# Shaping a nanobody against a DUF493 protein

The starting design is a 125-residue nanobody that meets its target, a DUF493 domain-containing protein from Bacteroidota, mainly through its CDR2 and CDR3 loops. All structures and binding effects here are computed, and none of these nanobodies has been made or tested.

Target sequence: MEPSQFRDLLNENNAWPSVYMFKFICPSDASTIAEVKGLFQGEISDLVMRDSSNGNYVSITIKTRVHDAGEVITYYEKASHIKGLMAL

Starting nanobody: DVQLVESGGGLVQPGGSLRLSCAASGRSVGTLTVGWFRQAPGKEREFVVAISVLGSTDDAVSLEGRFTISRDNAKNTVYLQINSLRPEDTAVYYCASLDPRRGRYSFEPDDMGYWGQGTLVTVSS

The two are predicted to dock like this:
Amino acid sequence: MEPSQFRDLLNENNAWPSVYMFKFICPSDASTIAEVKGLFQGEISDLVMRDSSNGNYVSITIKTRVHDAGEVITYYEKASHIKGLMAL
Amino acid sequence: DVQLVESGGGLVQPGGSLRLSCAASGRSVGTLTVGWFRQAPGKEREFVVAISVLGSTDDAVSLEGRFTISRDNAKNTVYLQINSLRPEDTAVYYCASLDPRRGRYSFEPDDMGYWGQGTLVTVSS
Repeated sequence: MEPSQFRDLLNENNAWPSVYMFKFICPSDASTIAEVKGLFQGEISDLVMRDSSNGNYVSITIKTRVHDAGEVITYYEKASHIKGLMAL
Repeated sequence: DVQLVESGGGLVQPGGSLRLSCAASGRSVGTLTVGWFRQAPGKEREFVVAISVLGSTDDAVSLEGRFTISRDNAKNTVYLQINSLRPEDTAVYYCASLDPRRGRYSFEPDDMGYWGQGTLVTVSS
């Protein structure tokens, strides 16, 4: 999806500021999990983590207050640098 | 619900390339996180590569970037491009998708929601 298309979809489906929900599939690795949490620097409104059936992954759901679509896109860009992490 | 059908498997020589297709029906592939898995003889089914709804991709590090996933929304199809084929890549290849209704999600085979029936890739030694 083109970045401008994603920004438009965010603006069409949200009123800002709002609580936005991020979903990640993360390797079950303590340092990687810490990197994910660190992206949000304590701005987390809600955090749910669930182990995968065989324990090789952790699903991470983070809700955080965001002020505009640009902030959401910045979180996704930062997350893209974390090896082994998939943002959903 | 969604149905997935793989195609494109066959016999190839080492160093060759192959493109597998995963045709989806019942839902737009643009609304699914789709992954490719493989099962070699005598081994467990293992994760290869996935593409999210947002278009981000994630692959198994051990595959050294030889496997590339892509999506064509107009054809409702996900592709797996396999390059520099090796005999150890011989396996049945499956596409699978997450079930968006589940609260637990991962790339464990048991955590996937929908599966195709598989397509066999054989790399001659």

Numbering runs sequentially along each chain, without an antibody scheme. CDR2 lies against the target's tail, Met86 to Leu88. In CDR3, Tyr105 and Phe107 cover the target's strands around Ile25, while Glu108 hydrogen bonds to the loop at target Ser52. Each round makes swaps in the parent sequence, the best nanobody so far, and is judged against it.

## The target's tail and strands

What do D58L and E108D do to the starting design? They make it a better predicted binder, and this becomes the parent sequence. In CDR2, Asp58 only grazed target Gly84 and Met86, whereas leucine nestles against both, plausibly a better match for nonpolar surface. The shorter Asp108 keeps hydrogen bonds to target Ser52 and Asn56.

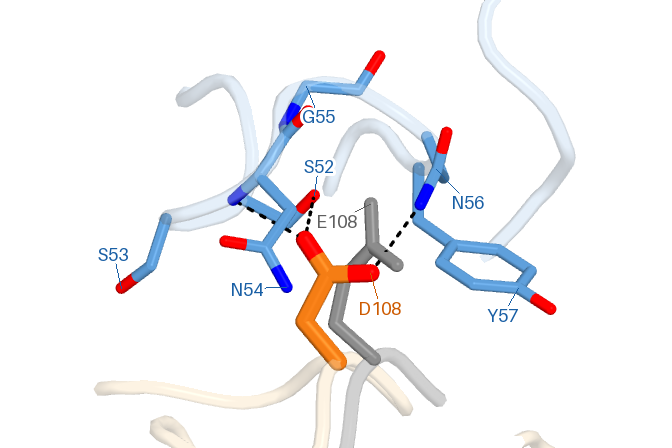
E108D beside target Ser52 to Tyr57, with the old side chain gray, the new one orange and the target's residues blue. The close-ups each come from a single predicted structure, whose polar contacts are dashed; the text follows the consensus of the predictions, so the two can differ.

How does the nanobody fare with S56H and P109N? Predicted affinity is lower, so neither is kept. His56 in CDR2 touches target Met86 and Ala87 as serine did, including the hydrogen bond to the Ala87 backbone. Asn109 in CDR3 loses proline's faint contact with target Asn54. These small differences do not explain the drop.

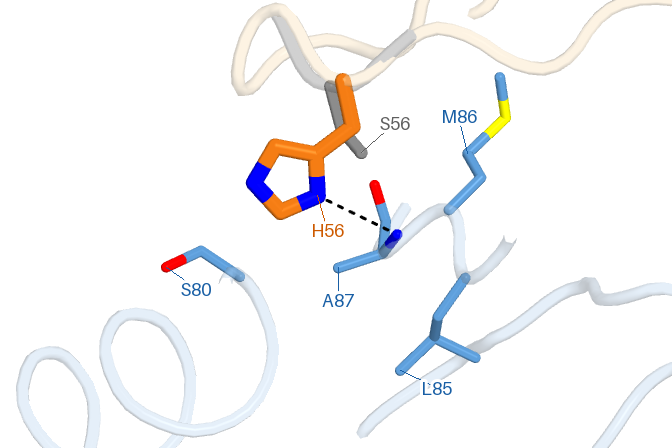
S56H near target Leu85, Met86 and Ala87.

What follows from G30S and Y105W? Predicted affinity is higher, and both swaps enter the parent sequence. Position 30, in CDR1, has no lasting target contact either way. Trp105 still covers target Lys23, Ile25, Ser59 and Leu88, and now rests against Thr61, to which tyrosine hydrogen bonded. A broad ring may suit this patch, though the gain belongs to the pair.

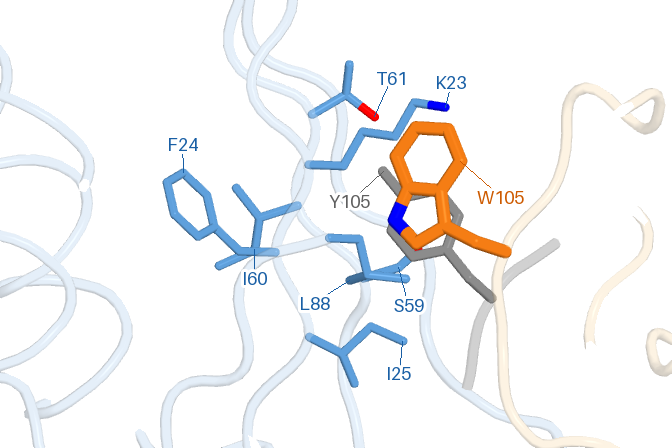
Y105W among target Lys23, Ile25, Ser59, Thr61 and Leu88.

What happens with T57D and F107N? The result is a far poorer predicted binder, with no reliable placement on the target, and it is dropped. Thr57 in CDR2 brushed target Leu85 and Met86, and Phe107 lay on Ile25 and Met86. Putting a charge and a polar amide beside these greasy side chains probably removes favorable burial.

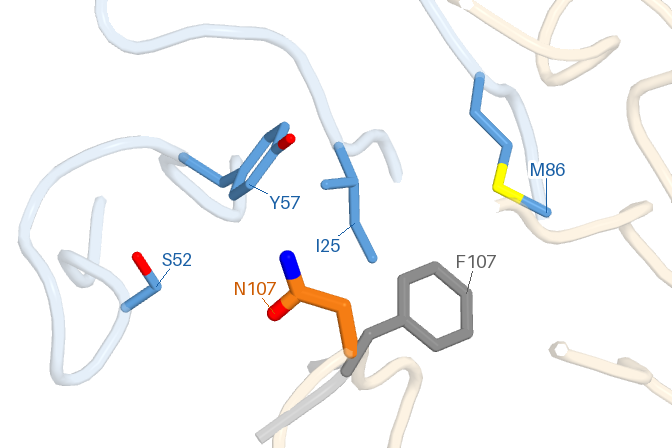
F107N near target Ile25, Tyr57 and Met86, with the variant laid onto the earlier design's pose.

## Around the target's Arg50, Tyr57 and Met86

Where do D59G and D111T lead? Predicted affinity is much lower, and the parent sequence stays. Thr111 in CDR3 gives up aspartate's salt bridge with target Arg50. Gly59 in CDR2 skims target Tyr57 as aspartate did, but nearby binder Val61 loses its backbone hydrogen bond to that tyrosine. The lost charge pair and a more flexible CDR2 are both possible causes.

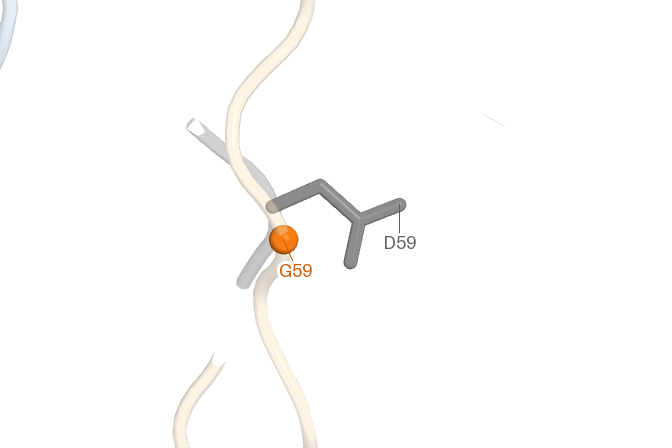
D59G, with no target residue close enough to be drawn.

What comes of I51M and L58K, both in CDR2? This much poorer predicted binder shifts on the target and is discarded. Met51, like isoleucine, hardly reaches target Met86. Lys58 lies against target Gly84 and Met86 but lacks leucine's contacts with Ile25 and Tyr57, and binder Ser52 loses its hydrogen bond to the target's Ala87 backbone. A charged tip seems ill suited to this nonpolar spot.

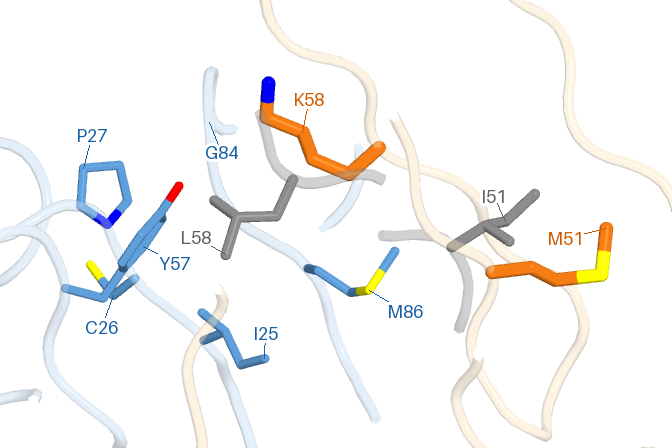
L58K and I51M with target Ile25, Tyr57, Gly84 and Met86.

How about T33S with D111N? Predicted affinity is about the same, and the parent sequence is retained. In CDR1, Thr33 grazed target Met86 and Leu88, and serine grazes just Leu88. Asn111 loses the salt bridge to target Arg50 at no evident cost. That suggests the bridge is dispensable, and that the earlier drop owed more to Gly59 or to threonine itself at 111.

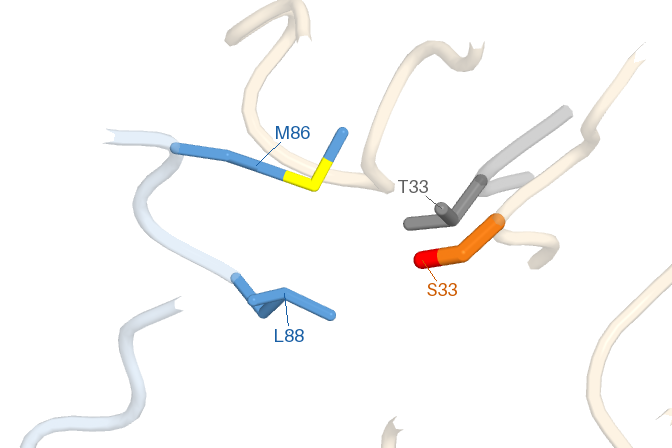
T33S beside target Met86 and Leu88.

What is the effect of S106G and F107Y in CDR3? Predicted affinity is far lower, so both are rejected. Gly106, like serine, touches the target only lightly. Tyr107 keeps phenylalanine's contacts with target Ile25 and Met86 and adds Tyr57, but binder Leu58 comes away from Ile25. The hydroxyl may be awkward to bury, or glycine may loosen the loop.

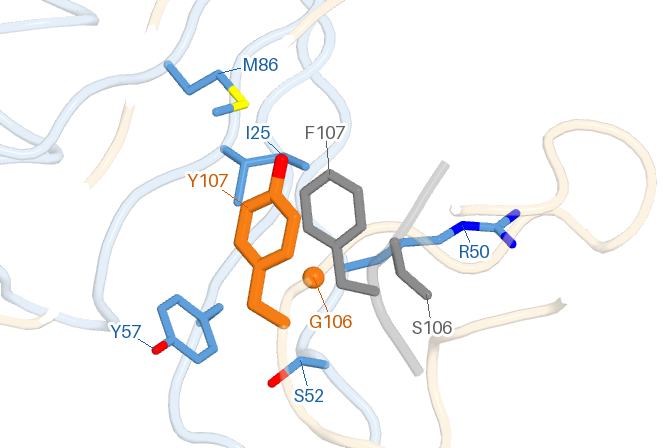
F107Y and S106G with target Ile25, Arg50, Ser52, Tyr57 and Met86.

## The patch around the target's Ile25

What if L58D and W105Y restore two starting residues? The nanobody is a poorer predicted binder, its pose moves, and the reversal is not kept. Tyr105 hydrogen bonds to target Thr61 and the Ile60 backbone, but Asp58 merely brushes Gly84 and Met86, where leucine engaged Ile25, Tyr57 and Met86. Since Ser30 and Asp108 remain, at least one of Leu58 and Trp105 appears to contribute in its own right.

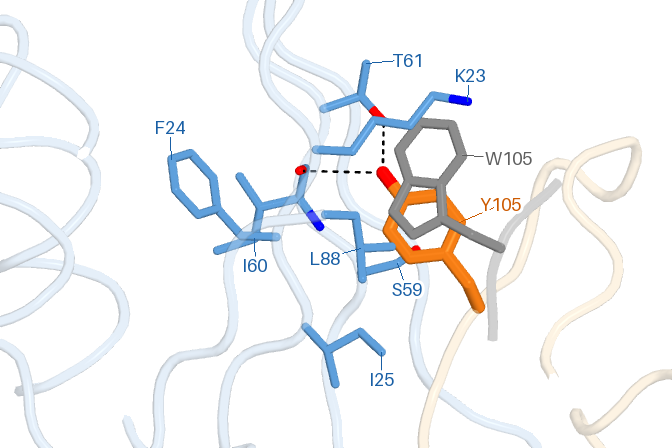
W105Y among target Lys23, Ile25, Ser59, Ile60, Thr61 and Leu88.

How do S52T and L58I play out in CDR2? Predicted affinity is sharply lower, the pose shifts, and neither is adopted. Thr52 keeps contact with target Met86 but loses serine's contact with Leu88 and its hydrogen bond to the Ala87 backbone. Ile58 meets target Gly84 and Met86 but leaves Ile25 and Tyr57. Both new side chains branch close to the backbone, which may spoil a snug fit.

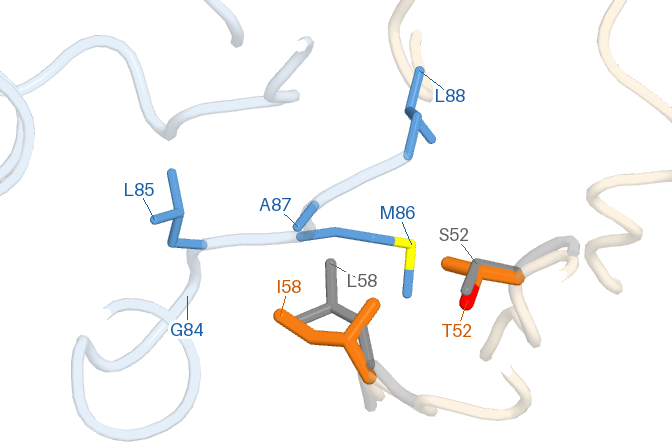
L58I and S52T against target Gly84 to Leu88, with the old binder laid onto the new pose.

What do W105F and F107L bring to CDR3? They give a better predicted binder, which takes over as the parent sequence. Phe105 retains target Lys23, Ile25, Ser59 and Leu88, gives up Thr61, and gains a backbone hydrogen bond with Ser59. Leu107 stays on target Ile25 and trades Met86 for Tyr57. Two smaller, still hydrophobic side chains may settle together more easily, though their shares cannot be separated.

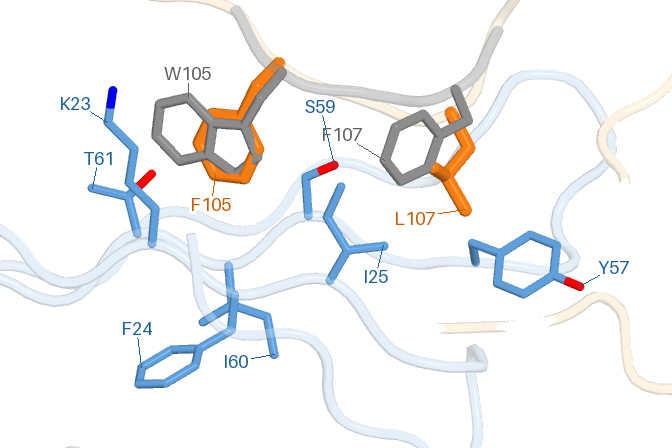
W105F and F107L with target Lys23, Ile25, Tyr57, Ser59 and Thr61.

What results from I51V and F105L? Predicted affinity is lower, and the parent sequence is unchanged. Val51 remains at the fringe of target Met86. Leu105 keeps target Ile25 and Leu88 but loses Lys23 and Ser59, including the backbone hydrogen bond. A flat ring probably spans this strand surface better than leucine can.

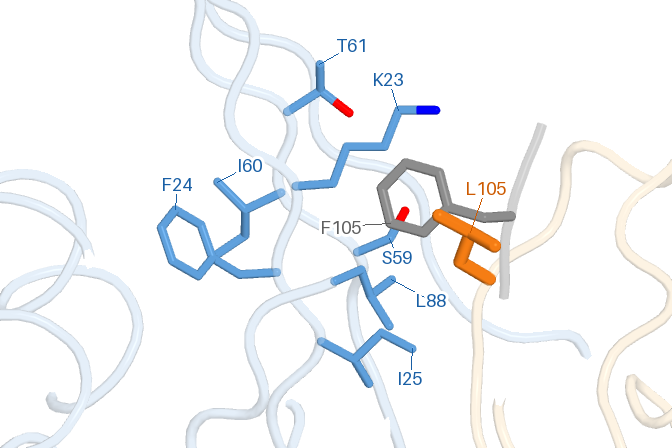
F105L near target Lys23, Ile25, Ser59 and Leu88.

How does CDR3 respond to G103M and L107W? The variant is a much poorer predicted binder and is set aside. Met103 loses glycine's slight contact with target Lys23. Trp107 adds target Met86 to leucine's Ile25 and Tyr57, but binder Leu54 parts from target Ala87 and Leu88, and binder Ser56 from Met86. The bulky ring may be prying CDR2 off the tail.

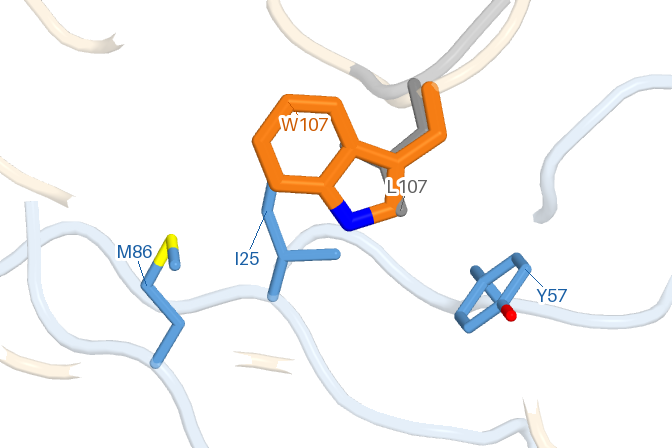
L107W against target Ile25, Tyr57 and Met86.

## The target's Ala87 backbone and Ser53 loop

What becomes of the complex with S52M and S106N? Predicted affinity is far lower, no dependable pose emerges, and the pair is dropped. Binder Ser52 sat between target Met86 and Leu88, hydrogen bonded to the Ala87 backbone, while Ser106 skimmed Ile25 and Ser59. Methionine lacks that hydroxyl and probably needs too much room, though Asn106 may also contribute.

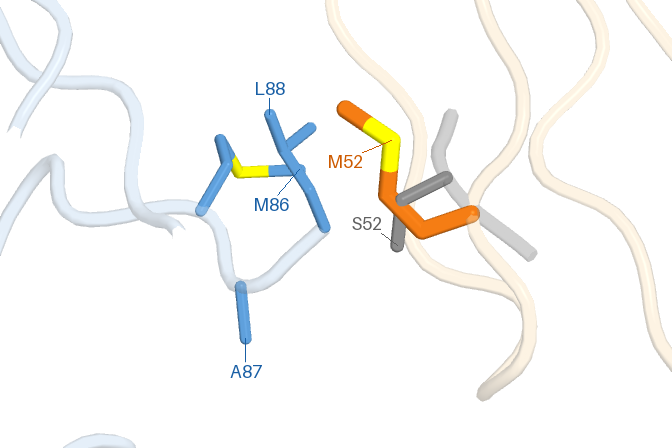
S52M near target Met86, Ala87 and Leu88.

And with S52I and G103D? Again the nanobody is a far poorer predicted binder, this time in a shifted pose, and it is not kept. Ile52 touches target Leu88 but loses Met86 and the Ala87 hydrogen bond. Asp103, replacing a glycine that grazed target Lys23, forms a salt bridge with Lys63 and a backbone hydrogen bond with Thr61, but sits near the like-charged Asp46. The new bonds apparently cannot offset the weakened hold on the tail.

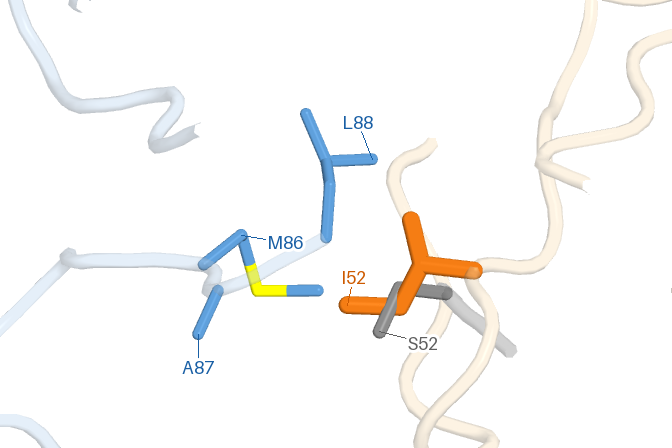
S52I near target Met86, Ala87 and Leu88.

What do R104I and D108P mean for CDR3? Predicted affinity is much lower and the model cannot place the nanobody reliably, so the parent sequence stands. Arg104 lay against target Arg50 despite their shared charge, and Asp108 hydrogen bonded to target Ser53 and its backbone. Proline cannot supply aspartate's side-chain bonds and constrains the loop, which may account for some of the loss.

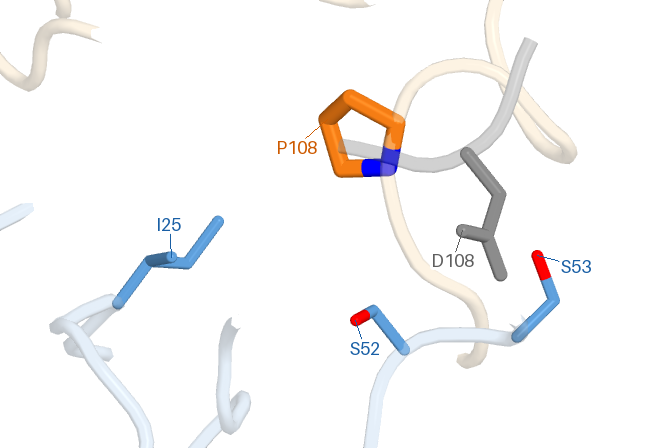
D108P near target Ile25, Ser52 and Ser53, with the variant laid onto the earlier design's pose.

Where do S52R and D59Q leave CDR2? They yield a far poorer predicted binder without a trustworthy pose, and both are discarded. Asp59 had only a glancing contact with target Tyr57. Arginine at 52 brings length and charge to serine's place between target Met86 and Leu88, fitting the inference that this site has little spare room.

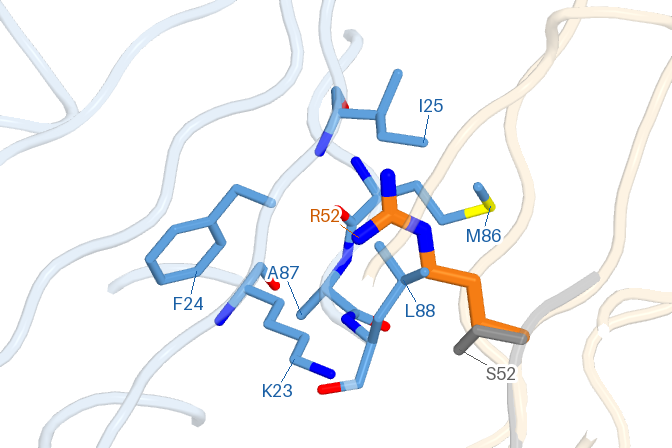
S52R near target Ile25, Met86, Ala87 and Leu88, with the variant laid onto the earlier design's pose.

## Beside the target's Arg50 and Gly84

What happens when CDR3 takes R104E and S106Y? Predicted affinity is far lower, and neither swap is carried forward. Glutamate might be expected to attract target Arg50, which arginine touched, yet it makes no lasting target contact. Tyr106 reaches target Arg50, Ser52 and Ser59, but neighboring Phe105 loses target Ile25 and Ser59. The new ring may displace a more useful one.

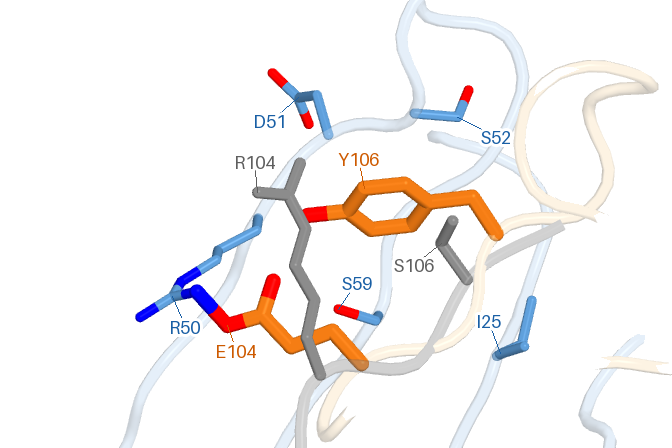
S106Y and R104E with target Ile25, Arg50, Ser52 and Ser59.

How do T57D and L58A affect CDR2? They make a much poorer predicted binder, which is rejected. Asp57 brushes target Met86 but no longer Leu85. Ala58 keeps target Met86 and loses leucine's contacts with Ile25, Tyr57 and Gly84, presumably because it is too short. Asp57 also appeared in an earlier large drop, so it may share the blame.

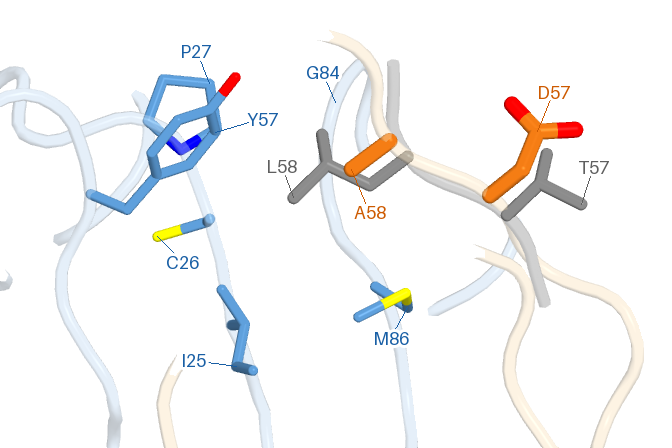
L58A and T57D with target Ile25, Tyr57, Gly84 and Met86.

## The interface as a whole

The best design carries G30S, D58L, Y105F, F107L and E108D. It is a far better predicted binder than the start, with a confidently modelled interface.

Final nanobody: DVQLVESGGGLVQPGGSLRLSCAASGRSVSTLTVGWFRQAPGKEREFVVAISVLGSTLDAVSLEGRFTISRDNAKNTVYLQINSLRPEDTAVYYCASLDPRRGRFSLDPDDMGYWGQGTLVTVSS

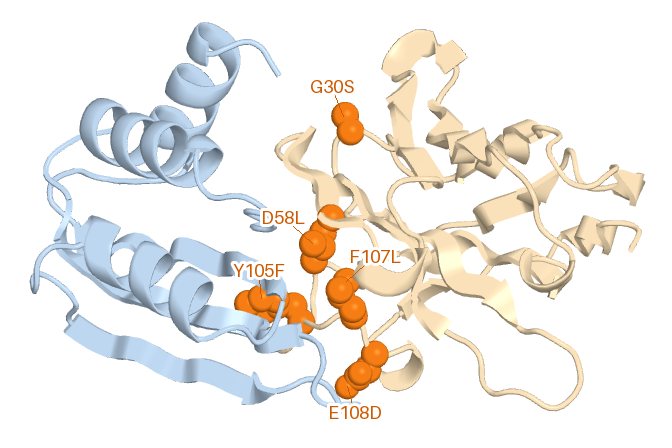
The final complex, with the target pale blue, the binder pale orange and side chains that differ from the start as orange spheres.

Every round changed two residues, so preferences at single positions are inferences. At the target's tail, the predictions favor serine at binder position 52, small enough to lie beside Met86 and Leu88 and able to hydrogen bond to the Ala87 backbone. Binder Ser56 bonds to that backbone too, while Leu54, never varied, reaches target Phe6, Tyr76, Ala87 and Leu88.

Around target Ile25, they favor well-fitted hydrophobic side chains: leucine at binder position 58, an aromatic ring at 105 and leucine at 107. Phenylalanine serves at 105 in the best combination, and framework Phe47 adds contact with target Tyr57. At the polar edge, binder Asp108 hydrogen bonds to target Ser53.

The predictions argue against anything larger than serine at binder position 52, against charged, very short or beta-branched residues at 58, and against polar or oversized ones at 107. They also urge caution with aspartate at 57, proline at 108 and changes to Asp59, Gly103, Arg104 or Ser106. On this target, they favor keeping the tail and the Ile25 patch engaged together over adding salt bridges at the rim.